# Reading mutations in a minibinder against an Hpt domain

The surface this binder covers is a mostly helical patch of methionine, leucine, isoleucine and tyrosine side chains, bordered by charged residues, many of them acidic. It belongs to an Hpt domain-containing protein from Chitinophagaceae, and the binder is a minibinder of 69 residues.

Target sequence: MKNLNTHTPPFIVAPARELYDLSMLEEMDDAEYLHEMLAILLREAPKDLKEMKEALLVGNIDLVCQKAHKLKSSAGIIQAEKLVTIVDDIEVMGKNGATFNQLLCFIDNAALEYSCIEKALKIHLPELK

Starting binder: SNPNPYIALLRQLRRVILRIIVIIFILIMLEDDDEETEEEREERRELMDELEDKLEEMREIIGELEELQ

Here is the predicted structure of the unmutated complex.
């Protein structure tokens, strides 16, 4: 029952659980190890996103799909379902001959969704920097 | 609580499997480029050693579960 402003959506940051879900990984009962895994993810995912976009810009669609597949694994482990869907769509679109503009749009959306995930993780788990 | 030995072993097995899954995903995340520093190579080697240790632990827990059958 939310009334959205037609000019600007409400400034609402999605709750952390809608962006990712760590509850299953927390069953390891090793918070320090979980934080190390998350630190690696925060270091490597931006590189993969950058490489995926660079691959598109030079027309290397196979590499776009490879990076999308890798990102799908990274997003999957933290149950970032929206990011999983976006990068899965990139992989499928790349295999089915989508246009440059279609792929670029989805790659930019993946980067934006990742940015939201990164911000939420750093707020919730400040030891991640 | 007083979990019986079978349930305790299943919980332990679940934690070990989760650790194995996380190690595998770290290795995938680090699967990066052709040029790897010596430090990065050692990090990968240490993760592979840890993975082998956890796989052995998993096999031991499964053996203990079989003995309780």
């Amino acid at each position: 029952m939310k009334n959205l402003n037609t000019h600007t959506p409400p400034f609402i940051v999605a709750p952390a659980r809608e962006l990712y879900d760590l509850s299953m990984l927390e069953e390891m009962d090793d918070a320090e190890y979980l934080h190390e895994m998350l630190a690696i993810l925060l270091r490597e995912a931006p590189k993969d996103l950058k490489e995926m976009k660079e691959a598109l810009l030079v027309g290397n669609i196979d590499l776009v799909c490879q990076k999308a597949h890798k990102l799908k694994s990274s997003a999957g482990i933290i149950q970032a379902e929206k990011l999983v869907t976006i990068v899965d769509d990139i992989e499928v679109m790349g295999k089915n001959g989508a246009t440059f503009n279609q792929l670029l749009c989805f790659i930019d959306n993946a980067a934006l969704e990742y940015s939201c995930i990164e911000k939420a993780l750093k707020i919730h788990l400040p030891e991640l920097k | 609580s007083n979990p019986n030995p079978y349930i305790a072993l299943l919980r332990q097995l679940r934690r070990v499997i989760l650790r194995i899954i996380v190690i595998i995903f770290i290795l995938i995340m680090l699967e990066d480029d052709d040029e790897e520093t010596e430090e990065e190579r050692e990090e990968r080697r240490e993760l592979m050693d840890e993975l082998e240790d956890k796989l052995e632990e998993m096999r031991e827990i499964i053996g203990e579960l079989e003995e309780l059958q």

Every structure and change in binding described here is predicted, not measured.

The binder's first helix lies across target Met28, Tyr33, Met37 and Ile40. The loop after it reaches target Lys70, and the second helix meets target Tyr33. Each trial mutates the running best, initially the starting binder, and only improvements carry forward.

## Trial 1: isoleucine 23 to tyrosine

Q: Before I order this variant, should I expect it to bind better or worse than the running best?

A: Worse; predicted binding drops. Binder Ile23, on the first helix, only grazes target Tyr33, whereas tyrosine rests against it and adds a hydrogen bond involving the backbone. These added contacts do not explain the loss.

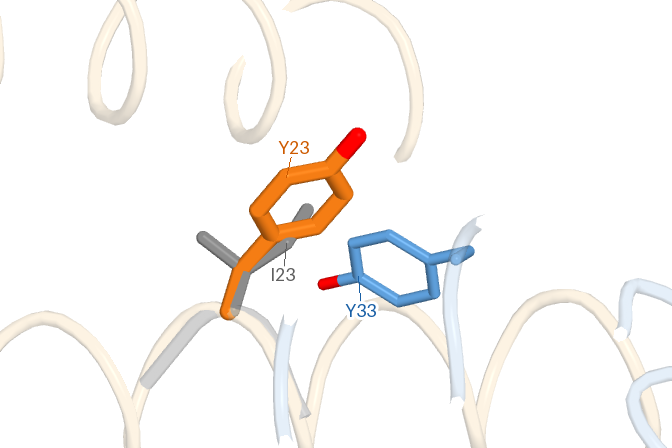
Isoleucine 23 to tyrosine beside target Tyr33, with the old side chain gray, the new one orange and the target blue. These views use one predicted model apiece and draw its polar contacts as dashes; a bond that most other predictions lack is treated as absent in the text.

## Trial 2: leucine 30 to phenylalanine

Q: What does this mutation do to affinity?

A: It lowers predicted affinity. At the end of the first helix, the ring keeps leucine's contact with target Ile40 and reaches target Glu44. However, binder Met29 loses target Met37, and binder Glu31 loses its hydrogen bond to target Lys70. The extra bulk may unsettle its neighbors.

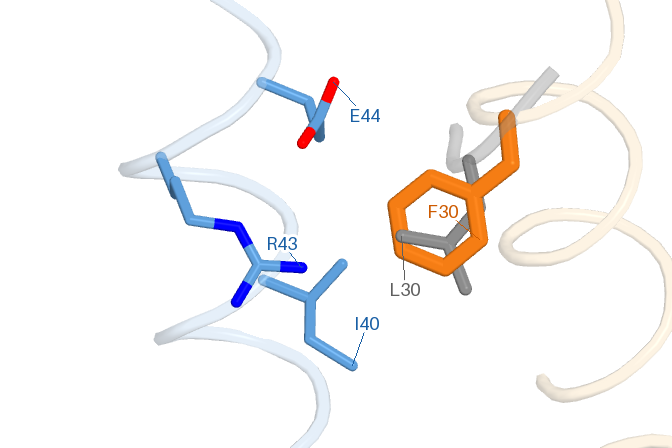
Leucine 30 to phenylalanine, with target Ile40, Arg43 and Glu44.

## Trial 3: glutamate 31 to tyrosine

Q: Does the binder bind better with tyrosine in this loop position?

A: No, it is predicted to bind worse. Binder Glu31 makes a backbone hydrogen bond with target Lys70, while tyrosine finds no lasting partner. A side chain can influence where its backbone sits, so the loop may have shifted.

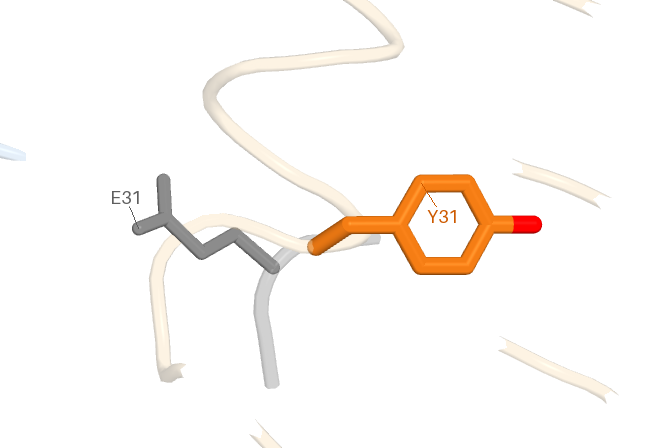
Glutamate 31 to tyrosine, with no target residue near enough to draw.

## Trial 4: isoleucine 26 to tryptophan

Q: Should this count as a gain-of-binding variant?

A: No, it suffers a large predicted loss. Binder Ile26 nestles among target Tyr33, Met37 and Ile40, at the center of the patch. With tryptophan, the binder cannot be placed reliably, plausibly because the double ring is too big for the space.

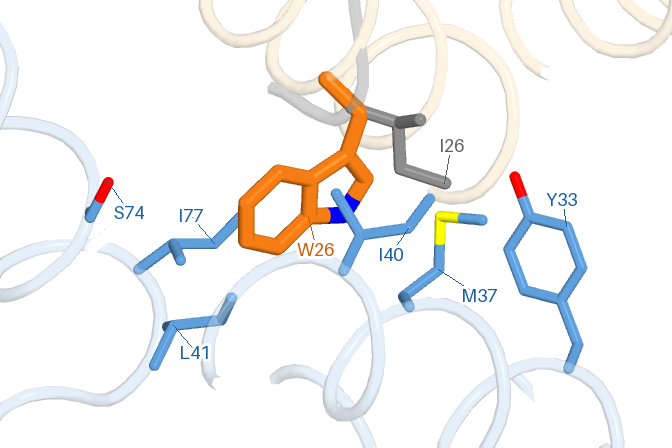
Isoleucine 26 to tryptophan, with target residues including Tyr33, Met37 and Ile40.

## Trial 5: aspartate 32 to glutamate

Q: If the running best acquires this mutation, which way does binding move?

A: Probably nowhere; the prediction stays about flat. In the binder's loop, Asp32 sits near target Glu51, and the longer glutamate sits near target Glu44 instead. One repulsion between acids appears to replace another.

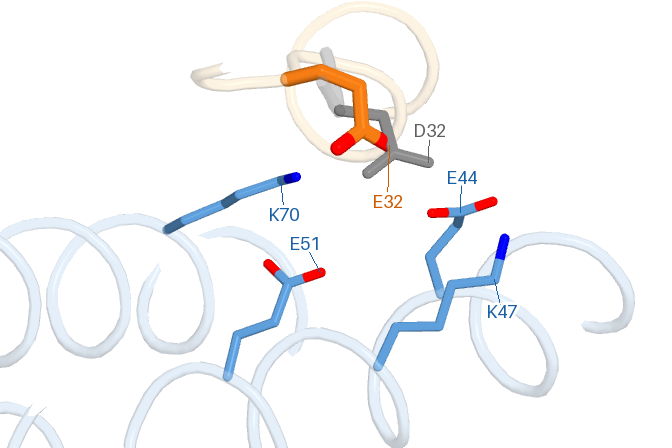
Aspartate 32 to glutamate, with target Glu44, Lys47, Glu51 and Lys70.

## Trial 6: phenylalanine 25 to leucine

Q: If I order this variant, am I getting a better or a worse binder?

A: Neither; predicted binding is about the same. Binder Phe25 leans on target Ile77, and leucine keeps that contact while adding target Ser73. Other contacts along the first helix come and go, perhaps cancelling out. Phenylalanine stays.

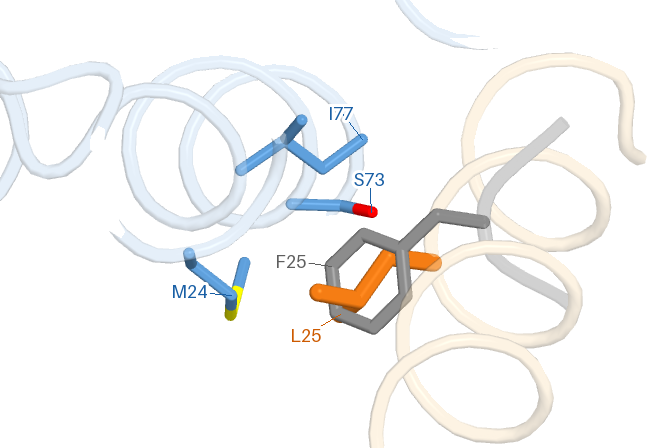
Phenylalanine 25 to leucine, with target Met24, Ser73 and Ile77.

## Trial 7: arginine 15 to serine

Q: How does affinity respond to serine here?

A: Computed affinity falls. Binder Arg15 lies against target Met28, which serine scarcely reaches, and the first helix also loses packing with target Tyr33 and Met37. Arginine has a long, partly nonpolar stem, and that reach may be what matters.

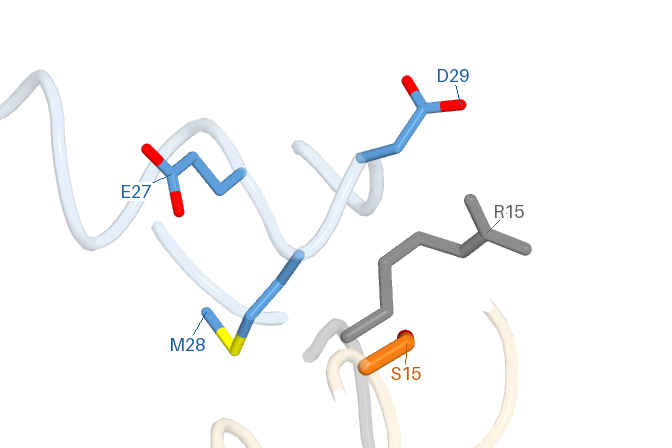
Arginine 15 to serine, with target Glu27, Met28 and Asp29.

## Trial 8: arginine 15 to leucine and arginine 19 to asparagine

Q: Is binding better with this pair?

A: No, it is modelled as worse. Binder position 15 trades target Met28 for Glu27. Binder Asn19 still touches target Met28 and hydrogen-bonds to Tyr33, but lacks arginine's salt bridge to target Asp30. Losing that charge pair is a plausible cost, though either mutation could be responsible.

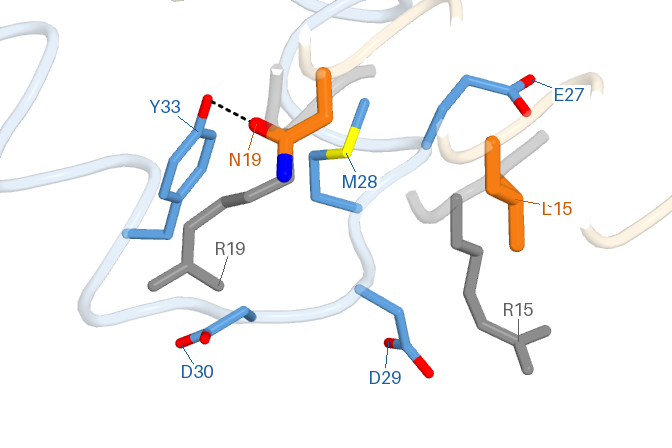
Arginine 15 to leucine and arginine 19 to asparagine, with target Glu27, Met28, Asp29, Asp30 and Tyr33.

## Trial 9: isoleucine 26 to leucine and aspartate 32 to glycine

Q: Do these mutations make a gain-of-binding variant?

A: No, the predicted effect is neutral. Binder Leu26 holds target Met37 and Ile40 but lets go of Tyr33. Glycine removes the loop's negative charge near target Glu51. Relieved repulsion might offset lost packing, or both mutations might matter little. Neither carries forward.

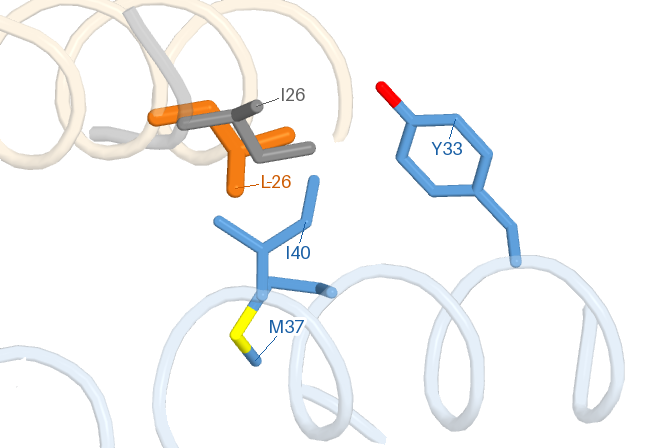
Isoleucine 26 to leucine, with target Tyr33, Met37 and Ile40.

## Trial 10: leucine 18 to alanine

Q: Suppose the running best takes on alanine here: where does binding go?

A: Sharply downward, the prediction says. Binder Leu18 spans target Met24, Glu27 and Met28, while alanine reaches only Met28. Alanine suits a helix well, so the likelier cost is the loss of buried nonpolar surface.

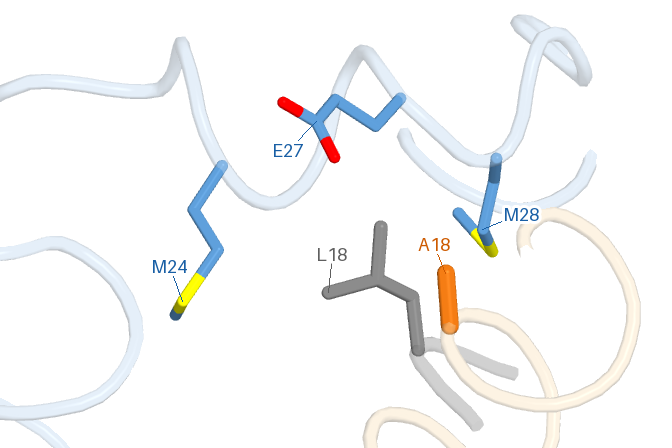
Leucine 18 to alanine, with target Met24, Glu27 and Met28.

## Trial 11: arginine 19 to glutamate and methionine 29 to tryptophan

Q: I am considering ordering this pair. Does it bind better or worse?

A: Far worse by prediction, and no trustworthy bound arrangement emerges. Binder Arg19 pairs with target Asp30, which glutamate should repel. Binder Met29 fits against target Met37, Ile40 and Leu41, where tryptophan may be too bulky. Their effects cannot be separated here.

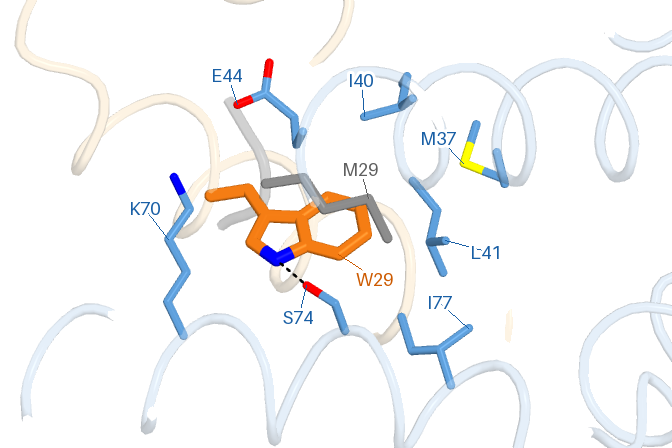
Methionine 29 to tryptophan, with target residues including Met37, Ile40, Leu41 and Lys70.

## Trial 12: arginine 19 to leucine and glutamate 31 to methionine

Q: What do these mutations do to affinity?

A: They lower predicted affinity greatly. Binder Leu19 retains contact with target Met28 and Tyr33 but cannot form the salt bridge to Asp30. Binder Met31 gives up the backbone hydrogen bond with target Lys70. Both polar losses may contribute.

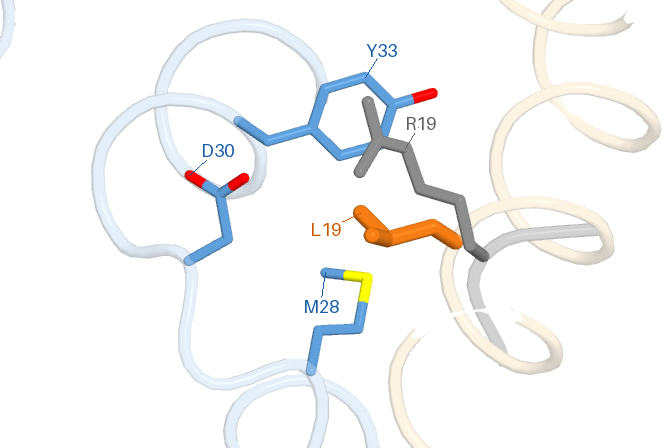
Arginine 19 to leucine, with target Met28, Asp30 and Tyr33.

## Trial 13: glutamate 50 to arginine

Q: Does the binder hold the target better with this charge reversal?

A: Yes, predicted binding is better. On the second helix, binder Glu50 touches and hydrogen-bonds to target Tyr33. Arginine instead forms a salt bridge with target Glu36, and binder Arg19 gains a hydrogen bond to the backbone of target Met28. A positive charge seems to suit this acidic border. This variant becomes the running best.

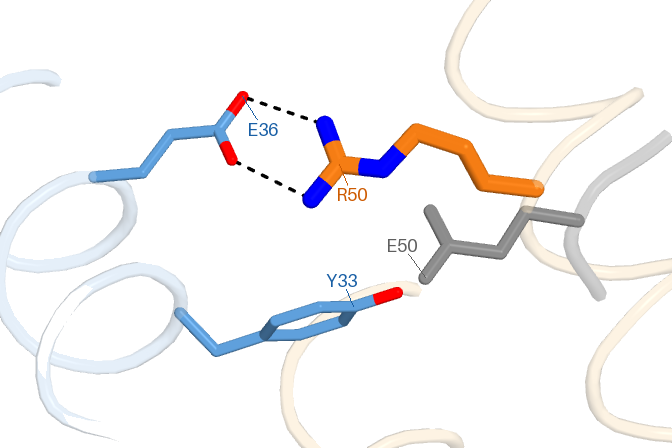
Glutamate 50 to arginine, with target Tyr33 and Glu36.

## Trial 14: leucine 18 to glutamate and leucine 30 to phenylalanine

Q: Should this pair be called a gain of binding?

A: No, the computed loss is large, and the binder's placement becomes uncertain. Binder Leu18 covers target Glu27 and Met28, so glutamate would put an acid against an acid and a nonpolar side chain. Binder Leu30 touches target Ile40 and Glu44. Phenylalanine there is unfavorable alone in trial 2, and the glutamate probably adds to the damage.

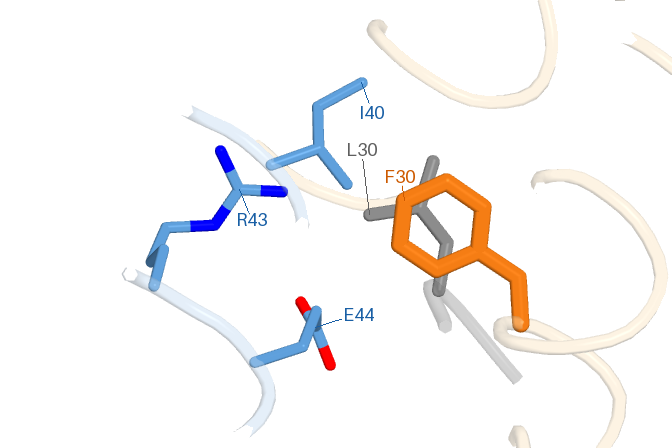
Leucine 30 to phenylalanine, with target Ile40, Arg43 and Glu44.

## Trial 15: arginine 14 to proline

Q: If the running best picks up this proline, which direction does binding take?

A: Downward is the expectation. Binder Arg14 forms a salt bridge with target Glu27, while proline makes no stable contact. Proline also lacks the backbone hydrogen that helices use for bonding, so it may weaken the first helix too.

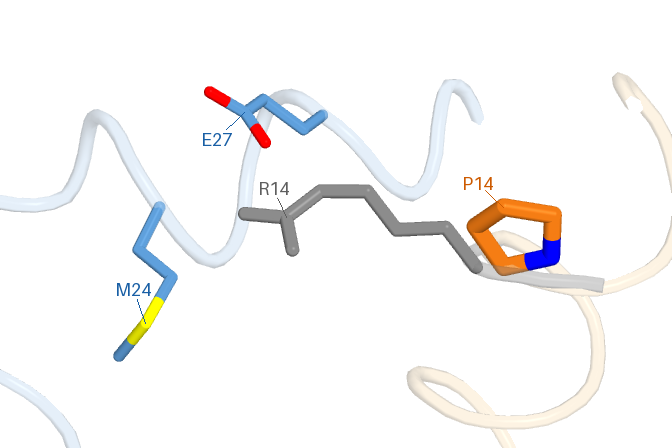
Arginine 14 to proline, with target Met24 and Glu27.

## Trial 16: valine 22 to isoleucine and arginine 50 to methionine

Q: Would ordering this variant get me better or worse binding?

A: Much worse; predicted binding drops steeply. Binder Val22 touches target Met28 and Met37, and isoleucine adds target Leu25, Tyr33 and Ile77. Binder Met50 loses the salt bridge to target Glu36 and only brushes Tyr33. That loss probably hurts, and isoleucine may crowd the interface, but neither mutation is tested alone.

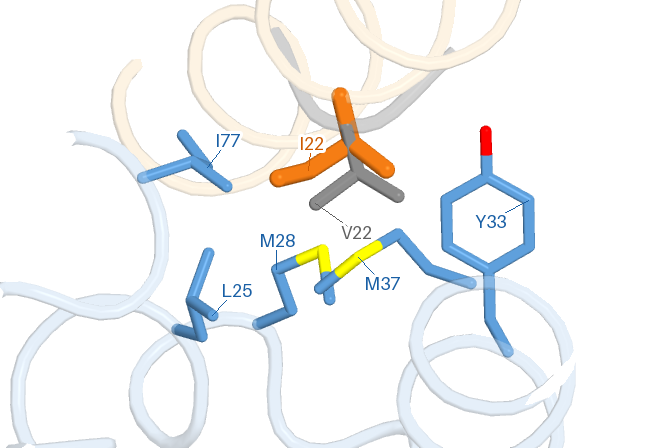
Valine 22 to isoleucine, with target Leu25, Met28, Tyr33, Met37 and Ile77.

## Trial 17: phenylalanine 25 to leucine

Q: What does this mutation do to affinity now that the binder carries Arg50?

A: It lowers modelled affinity sharply. Here binder Phe25 touches target Ser73 and Ile77, and leucine keeps only Ile77. Binder Arg15 and Leu18 both lose target Met28, though contacts form elsewhere. The same mutation is neutral in trial 6, and the contacts do not fully explain the difference. Tolerance in one design need not transfer to its close relative.

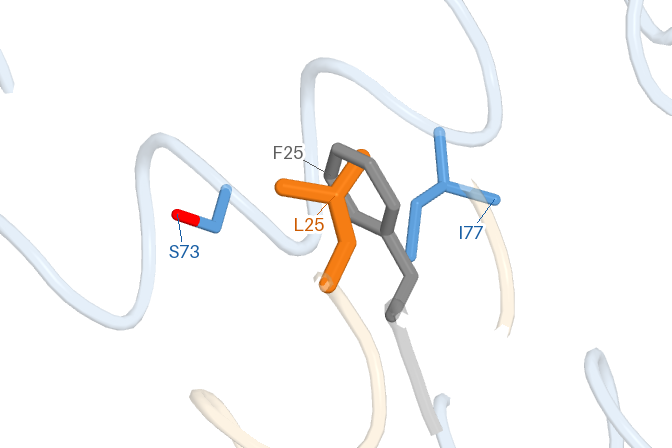
Phenylalanine 25 to leucine, with target Ser73 and Ile77.

## Trial 18: arginine 19 to lysine

Q: Does the binder bind better with lysine here?

A: Yes, better in the prediction. Binder Lys19 keeps the salt bridge to target Asp30 and the packing with Met28 and Tyr33, though the hydrogen bond to the Met28 backbone goes. Binder Ile26 also reaches target Glu36. The slimmer charged tip may fit more easily, but the contacts give no clear reason. Lys19 joins Arg50 in the running best.

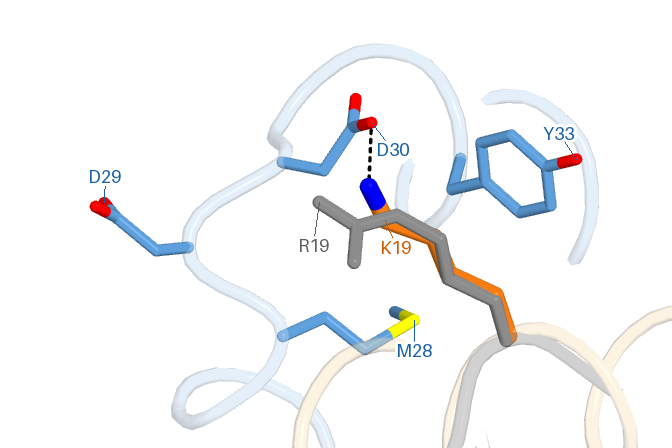
Arginine 19 to lysine, with target Met28, Asp29, Asp30 and Tyr33.

## Trial 19: isoleucine 26 to methionine and glutamate 42 to alanine

Q: Is this a gain-of-binding variant?

A: Yes, it gains predicted binding. Binder Met26 meets target Glu36, Met37 and Ile40, just as isoleucine does, while position 42 on the second helix has no lasting target contact before or after. Binder Arg50 gains contact with target Tyr33, although binder Glu46 now sits near the like charge of target Glu36. Flexible methionine may fit more snugly, and alanine may steady its helix or usefully remove a negative charge. Neither can be credited alone, and both carry forward.

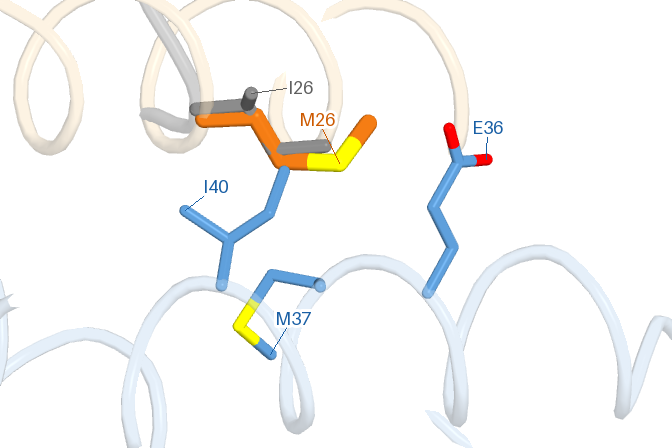
Isoleucine 26 to methionine, with target Glu36, Met37 and Ile40.

## The overall best design

The best design combines arginine 19 to lysine, isoleucine 26 to methionine, glutamate 42 to alanine and glutamate 50 to arginine. It is predicted to bind far better than the start, with a confidently modelled interface.

Final binder: SNPNPYIALLRQLRRVILKIIVIIFMLIMLEDDDEETEEERAERRELMDRLEDKLEEMREIIGELEELQ

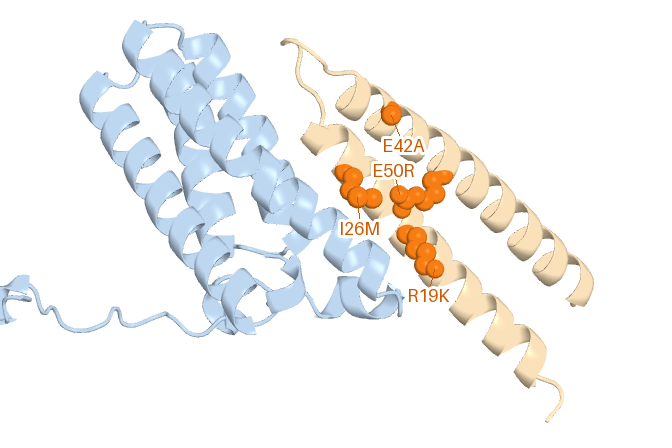
The final complex, with the target pale blue, the binder pale orange and side chains that differ from the start as orange spheres.

## What this target wants from a binder

The predictions favor a nonpolar helical face, made of binder Leu18, Val22, Phe25, Met26, Met29 and Leu30, laid over target Met28, Met37, Ile40 and Ile77. Size appears to matter. Binder position 18 favors leucine's bulk over alanine, position 26 accepts a medium-sized nonpolar side chain, and phenylalanine is the safer choice at 25.

Along the acidic border, they favor long, positively charged side chains: binder Arg14 for target Glu27, binder Lys19 for target Asp30, and binder Arg50 for target Glu36. They also favor keeping binder Arg15 against target Met28, and binder Glu31 with its backbone hydrogen bond to target Lys70.

They argue against proline at binder position 14 and against the aromatic replacements tried at 23, 26, 30 and 31. Tryptophan at 29, isoleucine at 22, glutamate at 18 and removal of the positive charge at 19 also look risky, although that evidence comes only from paired mutations.